# Antibody replacements against a DUF2019 domain-containing protein from Bacillota

Target sequence: MNKDMIELIEEFIENAIIHGKATYDGDYKRGNKAGDKLFEICQMMKENIGLAQNMLDILLCNDEPNVKIWACSIALDMGYKVIEVEKMLRKLSEMPEIGILGFDAKMILETMDKL

Starting antibody Fv, numbered sequentially along each chain: VH: EVQLVESGGGLIQPGGSLRLSCAASGLEVEFALMSWVRQAPGKGLEWVSVINFRGGTKYADSVKGRFTISRDNSKNTLYLQMNSLRAEDTAVYYCARRIIFGPSWGQGTLVTVSS VL: DIQMTQSPSSLSASVGDRVTITCQASQDIYKGLNWYQQKPGKAPKLLIYDAFFRGTGVPSRFSGSGSGTDFTFTISSLQPEDIATYYCQQSYSVRWTFGQGTRLEIK

Backbone model:
């Protein structure tokens, strides 16, 4: 795993955690800054499928709920590991302790569920 | 970057049929929650229809039985088949993709239903 | 369907003014609310998602707040290019519903 990819993964994780905390406590300044960084990383991933898949293999295994939620959303956009992603999102959406992050998982699941 | 480009609008007589297309890039239509939204001249936005990953569909009551949403995954394109058109269907029709991090919209295509 | 009531329906303000628009949902939609700007002849542009996050490239003068049933959208210092109609939209369900819009004009 090269140094540039490791740094992108660490930035992704850090900013996803900050973004998740912001949705809880309403700190929109930190949350928006973290969101901007996440969107930048997501754009780099969409431009390089090999990089994206390598990063997602690590990010989808992270224990932090908001890291999983962001990673799952990107994976769905790319059609990558869709069955595994659906299972992760259902588990997250059923965890009452994650509150608003559980709502985020439910929103993603609407792309998967029968309407 | 995500781009959605609608086409197929035009002038049609009441009772006629028209098919709208929405060509997508930067996302996989197959794994997205795709919607049609319309706006009558000088009026607000009205949701029309949605299709999800599982092929589940829903329709606004005003179009149910007359409109059919569909997709062609090999062309990454969303469609709206409009039959039995009425004057009140006159609107700009937008396609949109719902995502957890804010929806993306196309530029719209005008449908005019007039004698 | 979830009813979205937006207020006011129109408003005039001067450049530099703080502008506030409100949106009320007919049921609890948590933070599942978006705000859009629409200029004549253009598609709606996402400004705020999940009640308070800015969309990509959206200036920091735009902000949102609220949860549950009551939501607020704010422009901290109105600019001439902000002349538009603004819509709230619940994204809690796949059957999207929109507020009726707020037409914003410069005095």
């Amino acid at each position: 795993m090269n140094k540039d990819m490791i740094e992108l993964i660490e930035e992704f994780i850090e900013n996803a955690i900050i973004h998740g905390k912001a949705t809880y406590d309403g700190d929109y300044k930190r949350g928006n800054k973290a969101g901007d960084k996440l969107f930048e990383i997501c754009q780099m991933m969409k431009e390089n499928i090999g990089l994206a898949q390598n990063m997602l293999d690590i990010l989808l295994c992270n224990d932090e709920p908001n890291v999983k939620i962001w990673a799952c959303s990107i994976a769905l956009d790319m059609g990558y590991k869709v069955i595994e992603v659906e299972k992760m999102l259902r588990k997250l959406s059923e965890m009452p302790e994650i509150g608003i992050l559980g709502f985020d998982a439910k929103m993603i699941l609407e792309t998967m569920d029968k309407l | 970057e995500v781009q959605l480009v609608e086409s197929g609008g035009g002038l049609i007589q009441p009772g006629g049929s028209l098919r709208l297309s929405c060509a997508a890039s930067g996302l996989e239509v197959e794994f997205a929650l795709m919607s049609w939204v319309r706006q009558a001249p000088g009026k607000g936005l009205e949701w029309v229809s949605v299709i999800n990953f599982r092929g589940g569909t829903k329709y606004a009551d005003s179009v149910k039985g007359r409109f059919t949403i569909s997709r062609d995954n090999s062309k990454n394109t969303l469609y709206l088949q409009m039959n039995s058109l009425r004057a009140e269907d006159t609107a700009v029709y937008y396609c949109a993709r719902r995502i957890i991090f804010g929806p993306s919209w196309g530029q719209g295509t005008l449908v005019t239903v007039s004698s | 369907d979830i009813q979205m009531t937006q207020s006011p329906s129109s408003l005039s303000a001067s450049v530099g003014d703080r502008v506030t628009i409100t949106c009320q949902a007919s049921q609890d939609i948590y933070k599942g609310l978006n705000w859009y700007q629409q200029k004549p002849g253009k598609a709606p542009k996402l400004l705020i998602y999940d009640a308070f996050f800015r969309g990509t490239g959206v200036p920091s003068r735009f902000s949102g707040s609220g949860s549950g049933t009551d939501f607020t959208f704010t422009i901290s210092s109105l600019q001439p290019e902000d002349i538009a109609t603004y819509y709230c939209q619940q994204s809690y369900s796949v059957r999207w519903t929109f507020g009726q819009g707020t037409r914003l004009e410069i005095k």

All structures and changes in binding described here are computed predictions, not measurements.

## The heavy-chain loops

Q: Heavy-chain E28, in CDR-H1, shares a backbone hydrogen bond with target D77. How does E28→W alter the way the binder recognises the target?

A: Predicted recognition worsens, so the starting design remains the parent, the best design so far. The model cannot place this mutant reliably, leaving its contacts unknown. Tryptophan may be too bulky for the site.

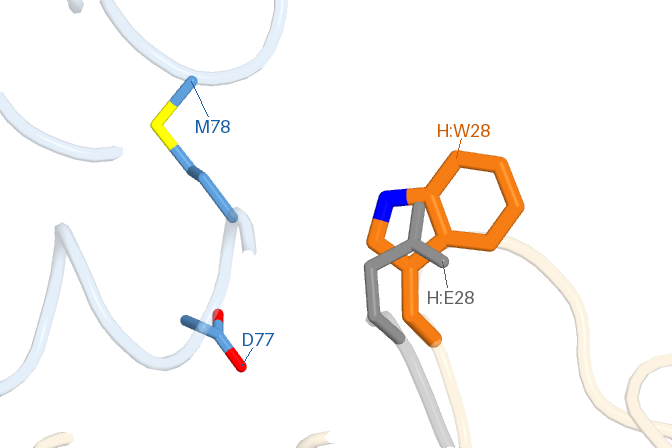
Heavy-chain E28→W beside target D77 and M78, with the old side chain gray, the new one orange and target residues blue. Dashes in these pictures mark polar contacts in a single prediction; the discussion ignores those that don't recur across predictions.

Q: Heavy-chain R98, in CDR-H3, rests against target M107 and forms a salt bridge with target E110. Would the binder bind better or worse after R98→L?

A: Worse, the model predicts. Leucine only grazes M107 and cannot pair with E110, so the loss of arginine's reach, its charge or both probably explains the decline.

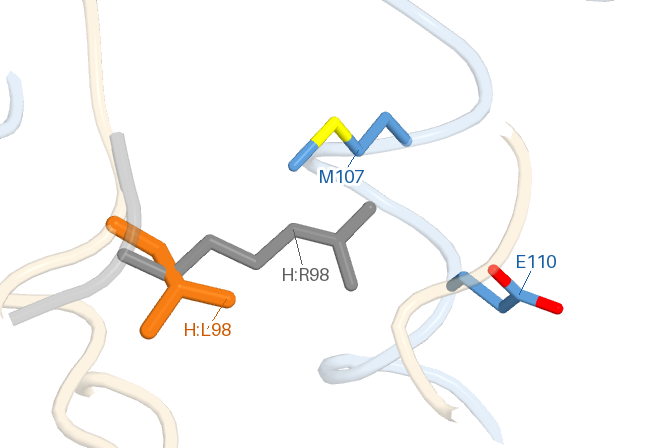
Heavy-chain R98→L with target M107 and E110.

Q: Heavy-chain F31, in CDR-H1, lies against target G79 and V82, while heavy-chain G56, in CDR-H2, brushes target L115. Does the mutant with F31→W and G56→L bind more tightly than the parent?

A: No, it is predicted to bind less tightly. W31 keeps the same partners and L56 settles against L115, but elsewhere the heavy chain loses its hydrogen bonds to target D77 and D113 and its salt bridge to target E110. The added bulk may shift the loops.

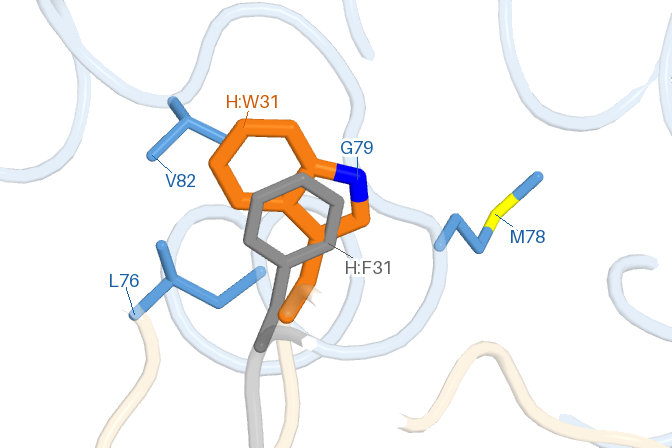
Heavy-chain F31→W near target G79 and V82.

Q: Heavy-chain L33, in CDR-H1, contacts target T111. Heavy-chain R54, in CDR-H2, pairs with target E86, sits near the like-charged target R90, and both touches target M112 and hydrogen-bonds to its backbone. What happens to affinity when L33→V and R54→L are introduced?

A: Predicted affinity falls sharply, and no dependable binding geometry emerges. Leucine cannot reproduce arginine's polar interactions, and valine may fall short of T111. Either replacement could be responsible.

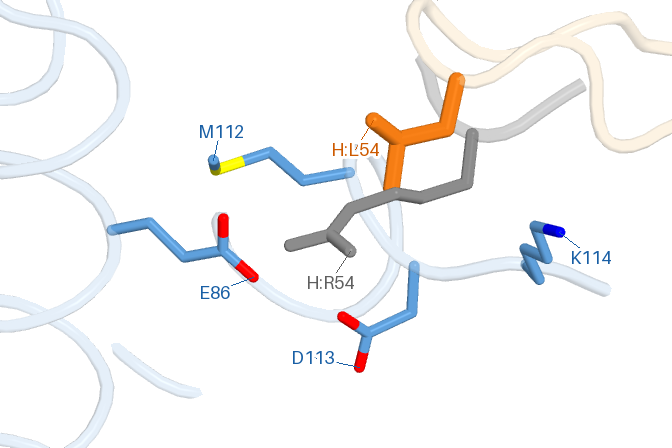
Heavy-chain R54→L with target E86, M112 and D113.

## CDR-H3 and CDR-L2

Q: Heavy-chain I100, in CDR-H3, sits against target D104 and I108. How does I100→H alter recognition?

A: Predicted recognition is essentially unchanged, and the parent is kept. Histidine touches target I69, W70 and I108 and hydrogen-bonds to W70, while light-chain F53 loses contact with target T23. The gains and losses may cancel.

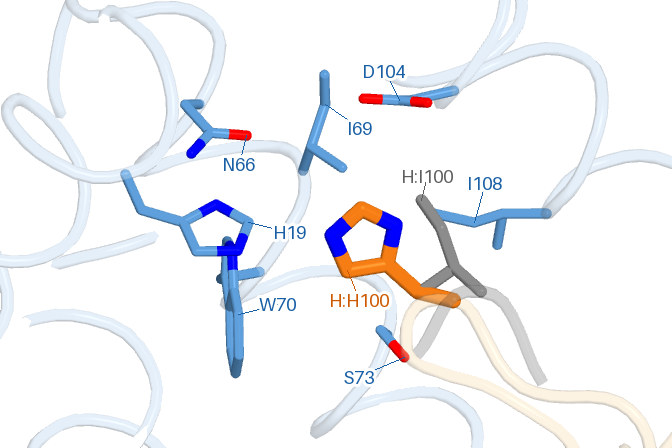
Heavy-chain I100→H among target I69, W70, D104 and I108.

Q: Light-chain F52, in CDR-L2, covers target A22 and T23. Does the F52→V mutant bind more tightly than the parent?

A: No, about as tightly in the model, so it is not adopted. Valine contacts target Y28 instead and makes a backbone hydrogen bond to target N32, suggesting that the ring is dispensable. Heavy-chain R98 also loses its salt bridge to target E110, so that pairing may not be essential.

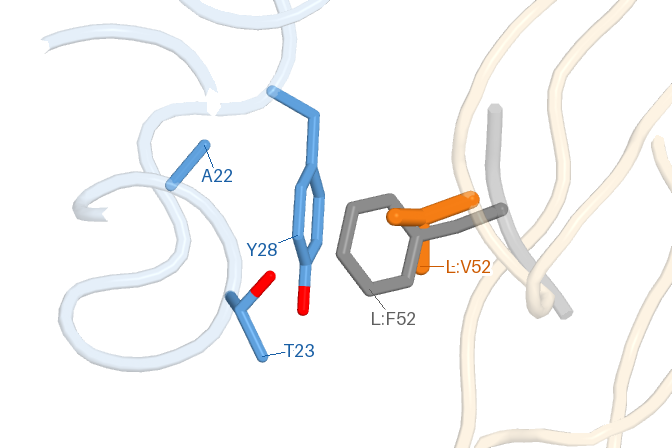
Light-chain F52→V with target A22, T23 and Y28.

## Contacts across both chains

Q: Heavy-chain G26, in CDR-H1, just reaches target K46. Light-chain F53, in CDR-L2, nestles among target H19, A22, T23 and G31. What happens to affinity with heavy-chain G26→Q and light-chain F53→E?

A: Computed affinity drops steeply, and the mutant's placement is uncertain. A carboxylate is probably a poor substitute for a ring lying against small helical residues, although the loss of a flexible glycine could also contribute.

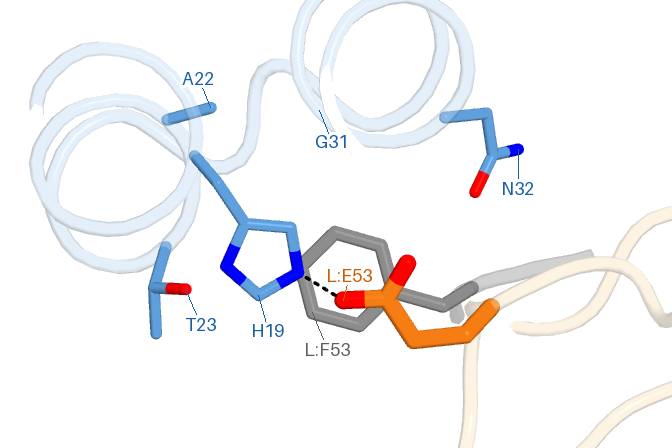
Light-chain F53→E among target H19, A22, T23 and G31.

Q: Heavy-chain R54 engages target E86 and M112, and heavy-chain F101, in CDR-H3, meets target F39, W70 and S73. How do R54→E and F101→M alter recognition?

A: Recognition is predicted to worsen, with no trustworthy structure to show why. Glutamate may repel E86, and methionine may fit the target's aromatic pair less well than a flat ring does.

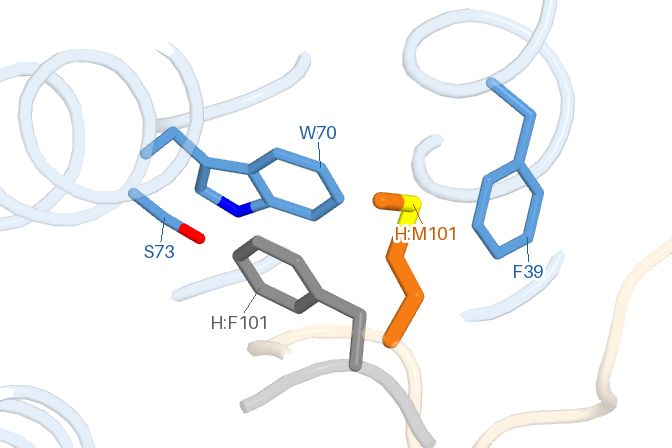
Heavy-chain F101→M with target F39, W70 and S73.

Q: Heavy-chain V50, in CDR-H2, lightly touches target L115, and light-chain S91, in CDR-L3, skims target M107. Would binding be better or worse after V50→E and S91→E?

A: Worse, according to the prediction, and the new contacts cannot be assigned. Both replacements put a charge beside a nonpolar target side chain, where it might lose water without gaining a partner.

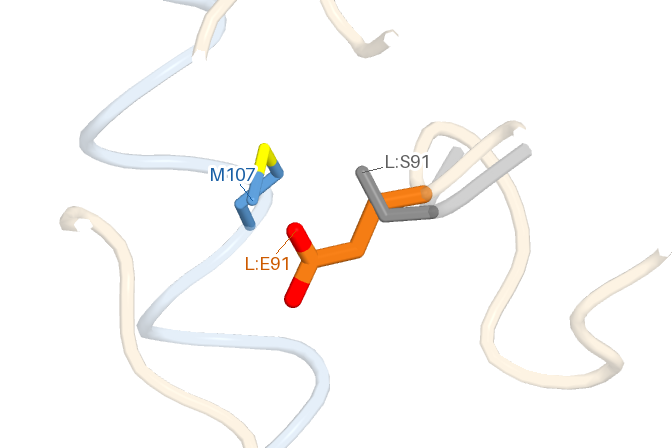
Light-chain S91→E beside target M107.

Q: Heavy-chain F31 contacts target G79 and V82. Heavy-chain F53, in CDR-H2, leans on target V82 and M112 and shares a backbone hydrogen bond with target T111. Does the mutant with heavy-chain F31→Y and F53→G bind more tightly than the parent?

A: Yes, it is predicted to bind more tightly, and it becomes the parent. Y31 keeps both partners, while G53 gives up the side-chain contacts but retains the hydrogen bond. These contacts do not explain the gain. Removing one of two rings near V82 might ease crowding, but neither replacement is tested alone.

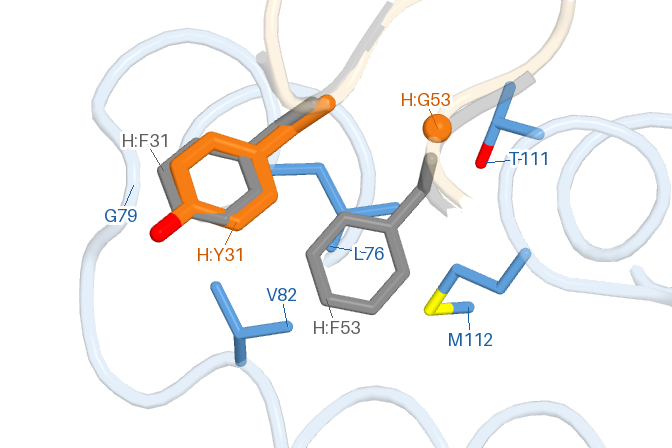
Heavy-chain F31→Y and F53→G with target G79, V82, T111 and M112.

## CDR-L2 with CDR-H2 and CDR-H3

Q: Heavy-chain G53 now holds target T111 through its backbone, and light-chain F53 still covers target H19, A22, T23 and G31. What happens to affinity when heavy-chain G53→R and light-chain F53→L are introduced?

A: Modelled affinity falls a long way, and no convincing complex is found. Arginine may crowd CDR-H2, while leucine, though hydrophobic, lacks phenylalanine's broad, flat face.

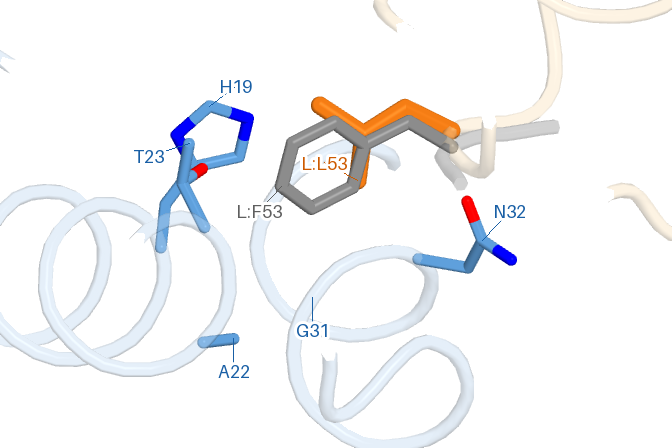
Light-chain F53→L among target H19, A22, T23 and G31.

Q: Heavy-chain R97, in CDR-H3, forms a salt bridge with target D77, while light-chain F53 occupies its patch around target A22. How do heavy-chain R97→K and light-chain F53→Q alter recognition?

A: Recognition worsens in the model. Lysine preserves the salt bridge, and glutamine touches and hydrogen-bonds to target H19 but leaves the rest of the patch. Light-chain Y30 gains contact with target F103, while heavy-chain E28 loses its backbone bond to D77. The missing ring is a plausible cause, though not an isolated one.

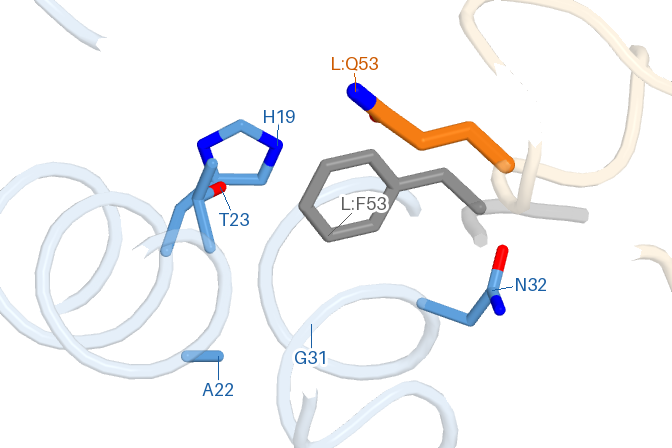
Light-chain F53→Q with target H19, A22, T23 and G31.

Q: Heavy-chain G56 makes only glancing contact with target L115, and light-chain F53 spans target H19, A22, T23 and G31. Would binding be better or worse after heavy-chain G56→R and light-chain F53→V?

A: Much worse, by prediction, and the bound arrangement is unresolved. Valine is probably too small to span the patch. Every mutant lacking light-chain F53 fares poorly, which suggests that the ring matters, although each also carries a heavy-chain replacement.

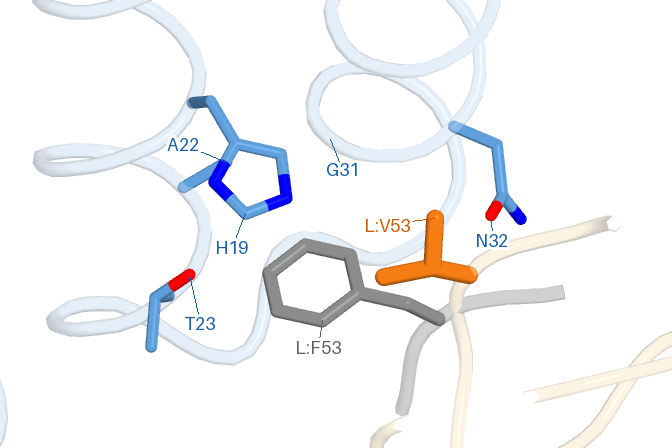
Light-chain F53→V near target H19, A22, T23 and G31.

Q: In the current parent, heavy-chain R54 touches target M112 without pairing with target E86, and light-chain F52 rests on target Y28. Does the mutant with heavy-chain R54→K and light-chain F52→S bind more tightly?

A: Yes, tighter binding is predicted, and both replacements carry forward. Lysine keeps M112 and restores the salt bridge to E86. Serine stays against Y28, which light-chain F53 now reaches too. The gain could come from the charge pair, from extra room for that neighbouring ring, or from both.

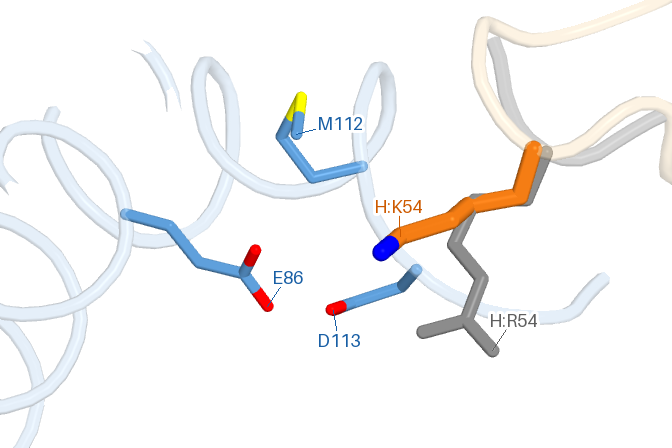
Heavy-chain R54→K with target E86, M112 and D113.

## CDR-H1

Q: Heavy-chain E28 shares its backbone hydrogen bond with target D77 and, in this parent, also touches target M78. What happens to affinity when E28→V is introduced?

A: Predicted affinity rises, making this mutant the parent. Valine keeps both interactions and also fits against D77. A compact, neutral side chain probably suits this acidic neighbour better than glutamate does, while avoiding the bulk of tryptophan.

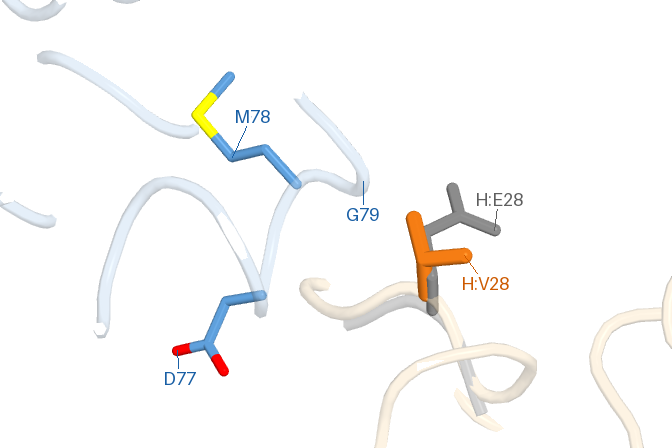
Heavy-chain E28→V beside target D77, M78 and G79.

## Heavy-chain glycines, CDR-L1 and the light-chain framework

Q: Heavy-chain G102, in CDR-H3, has no lasting contact with the target. Light-chain K31, in CDR-L1, touches target T23 and F103 and forms a salt bridge with target D104. How do G102→Q and K31→R alter recognition?

A: Recognition is expected to worsen. Glutamine reaches target F39, while arginine trades lysine's partners for target Y28 and I100, hydrogen-bonding to Y28. Light-chain Y49 also meets F39, and heavy-chain I100 moves from target I69, W70 and S73 to target D104 and I108. The lost salt bridge and rearranged CDR-H3 contacts may outweigh the additions.

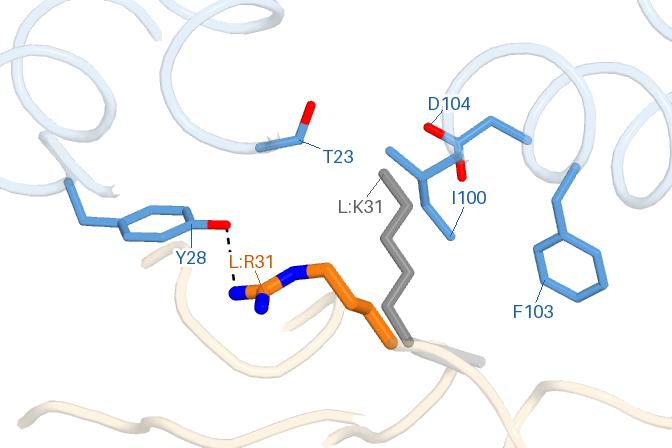
Light-chain K31→R among target T23, Y28, I100, F103 and D104.

Q: Heavy-chain G53 bonds through its backbone to target T111, and light-chain Y49, in the framework, hydrogen-bonds to target H19. Would the binder bind better or worse after G53→S and Y49→N?

A: Worse, the model suggests, so the parent stays. Serine adds another hydrogen bond to the T111 backbone, but asparagine makes no consistent contact. Heavy-chain R98 loses target M107, and heavy-chain R97 approaches the like-charged target K46. Heavy-chain I100 exchanges target W70 and S73 for target D104, as heavy-chain F101 picks up S73. Asparagine's shorter reach and these shifts probably cost more than the extra bond provides.

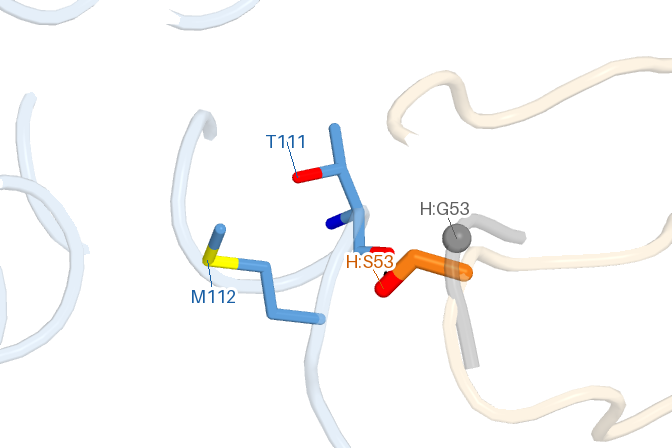
Heavy-chain G53→S with target T111 and M112.

## The whole interface

The best design combines heavy-chain E28→V, F31→Y, F53→G and R54→K with light-chain F52→S. It is predicted to bind far better than the starting antibody.

Final sequence: VH: EVQLVESGGGLIQPGGSLRLSCAASGLVVEYALMSWVRQAPGKGLEWVSVINGKGGTKYADSVKGRFTISRDNSKNTLYLQMNSLRAEDTAVYYCARRIIFGPSWGQGTLVTVSS VL: DIQMTQSPSSLSASVGDRVTITCQASQDIYKGLNWYQQKPGKAPKLLIYDASFRGTGVPSRFSGSGSGTDFTFTISSLQPEDIATYYCQQSYSVRWTFGQGTRLEIK

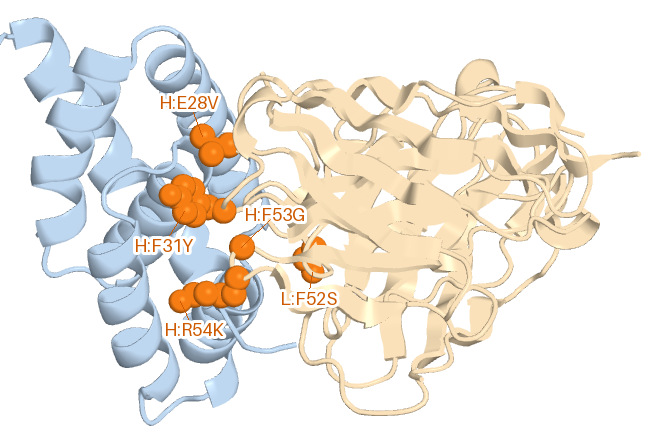
The final complex, with the target pale blue, the binder pale orange and the side chains that differ from the start shown as orange spheres.

On the heavy chain, the predictions favor a compact, neutral residue at 28, beside target D77 and M78, the only gain traced to a single replacement. Paired replacements support tyrosine at 31 together with glycine at 53, and lysine at 54 facing target E86. In CDR-H3, the favored design keeps a positive charge at 97 for target D77, arginine at 98 against target M107, and hydrophobic I100 and F101 around target W70, though histidine appears tolerable at 100.

On the light chain, the predictions favor an aromatic ring at 53 over target H19, A22, T23 and G31, with room for a small residue at 52. They also support keeping K31 for target D104 and Y49 for target H19, again on paired evidence.

The predictions argue against tryptophan at heavy-chain 28 and leucine at heavy-chain 98. More tentatively, they disfavor bulky side chains at heavy-chain 56, and acids at heavy-chain 50 or 54 or at light-chain 53 or 91.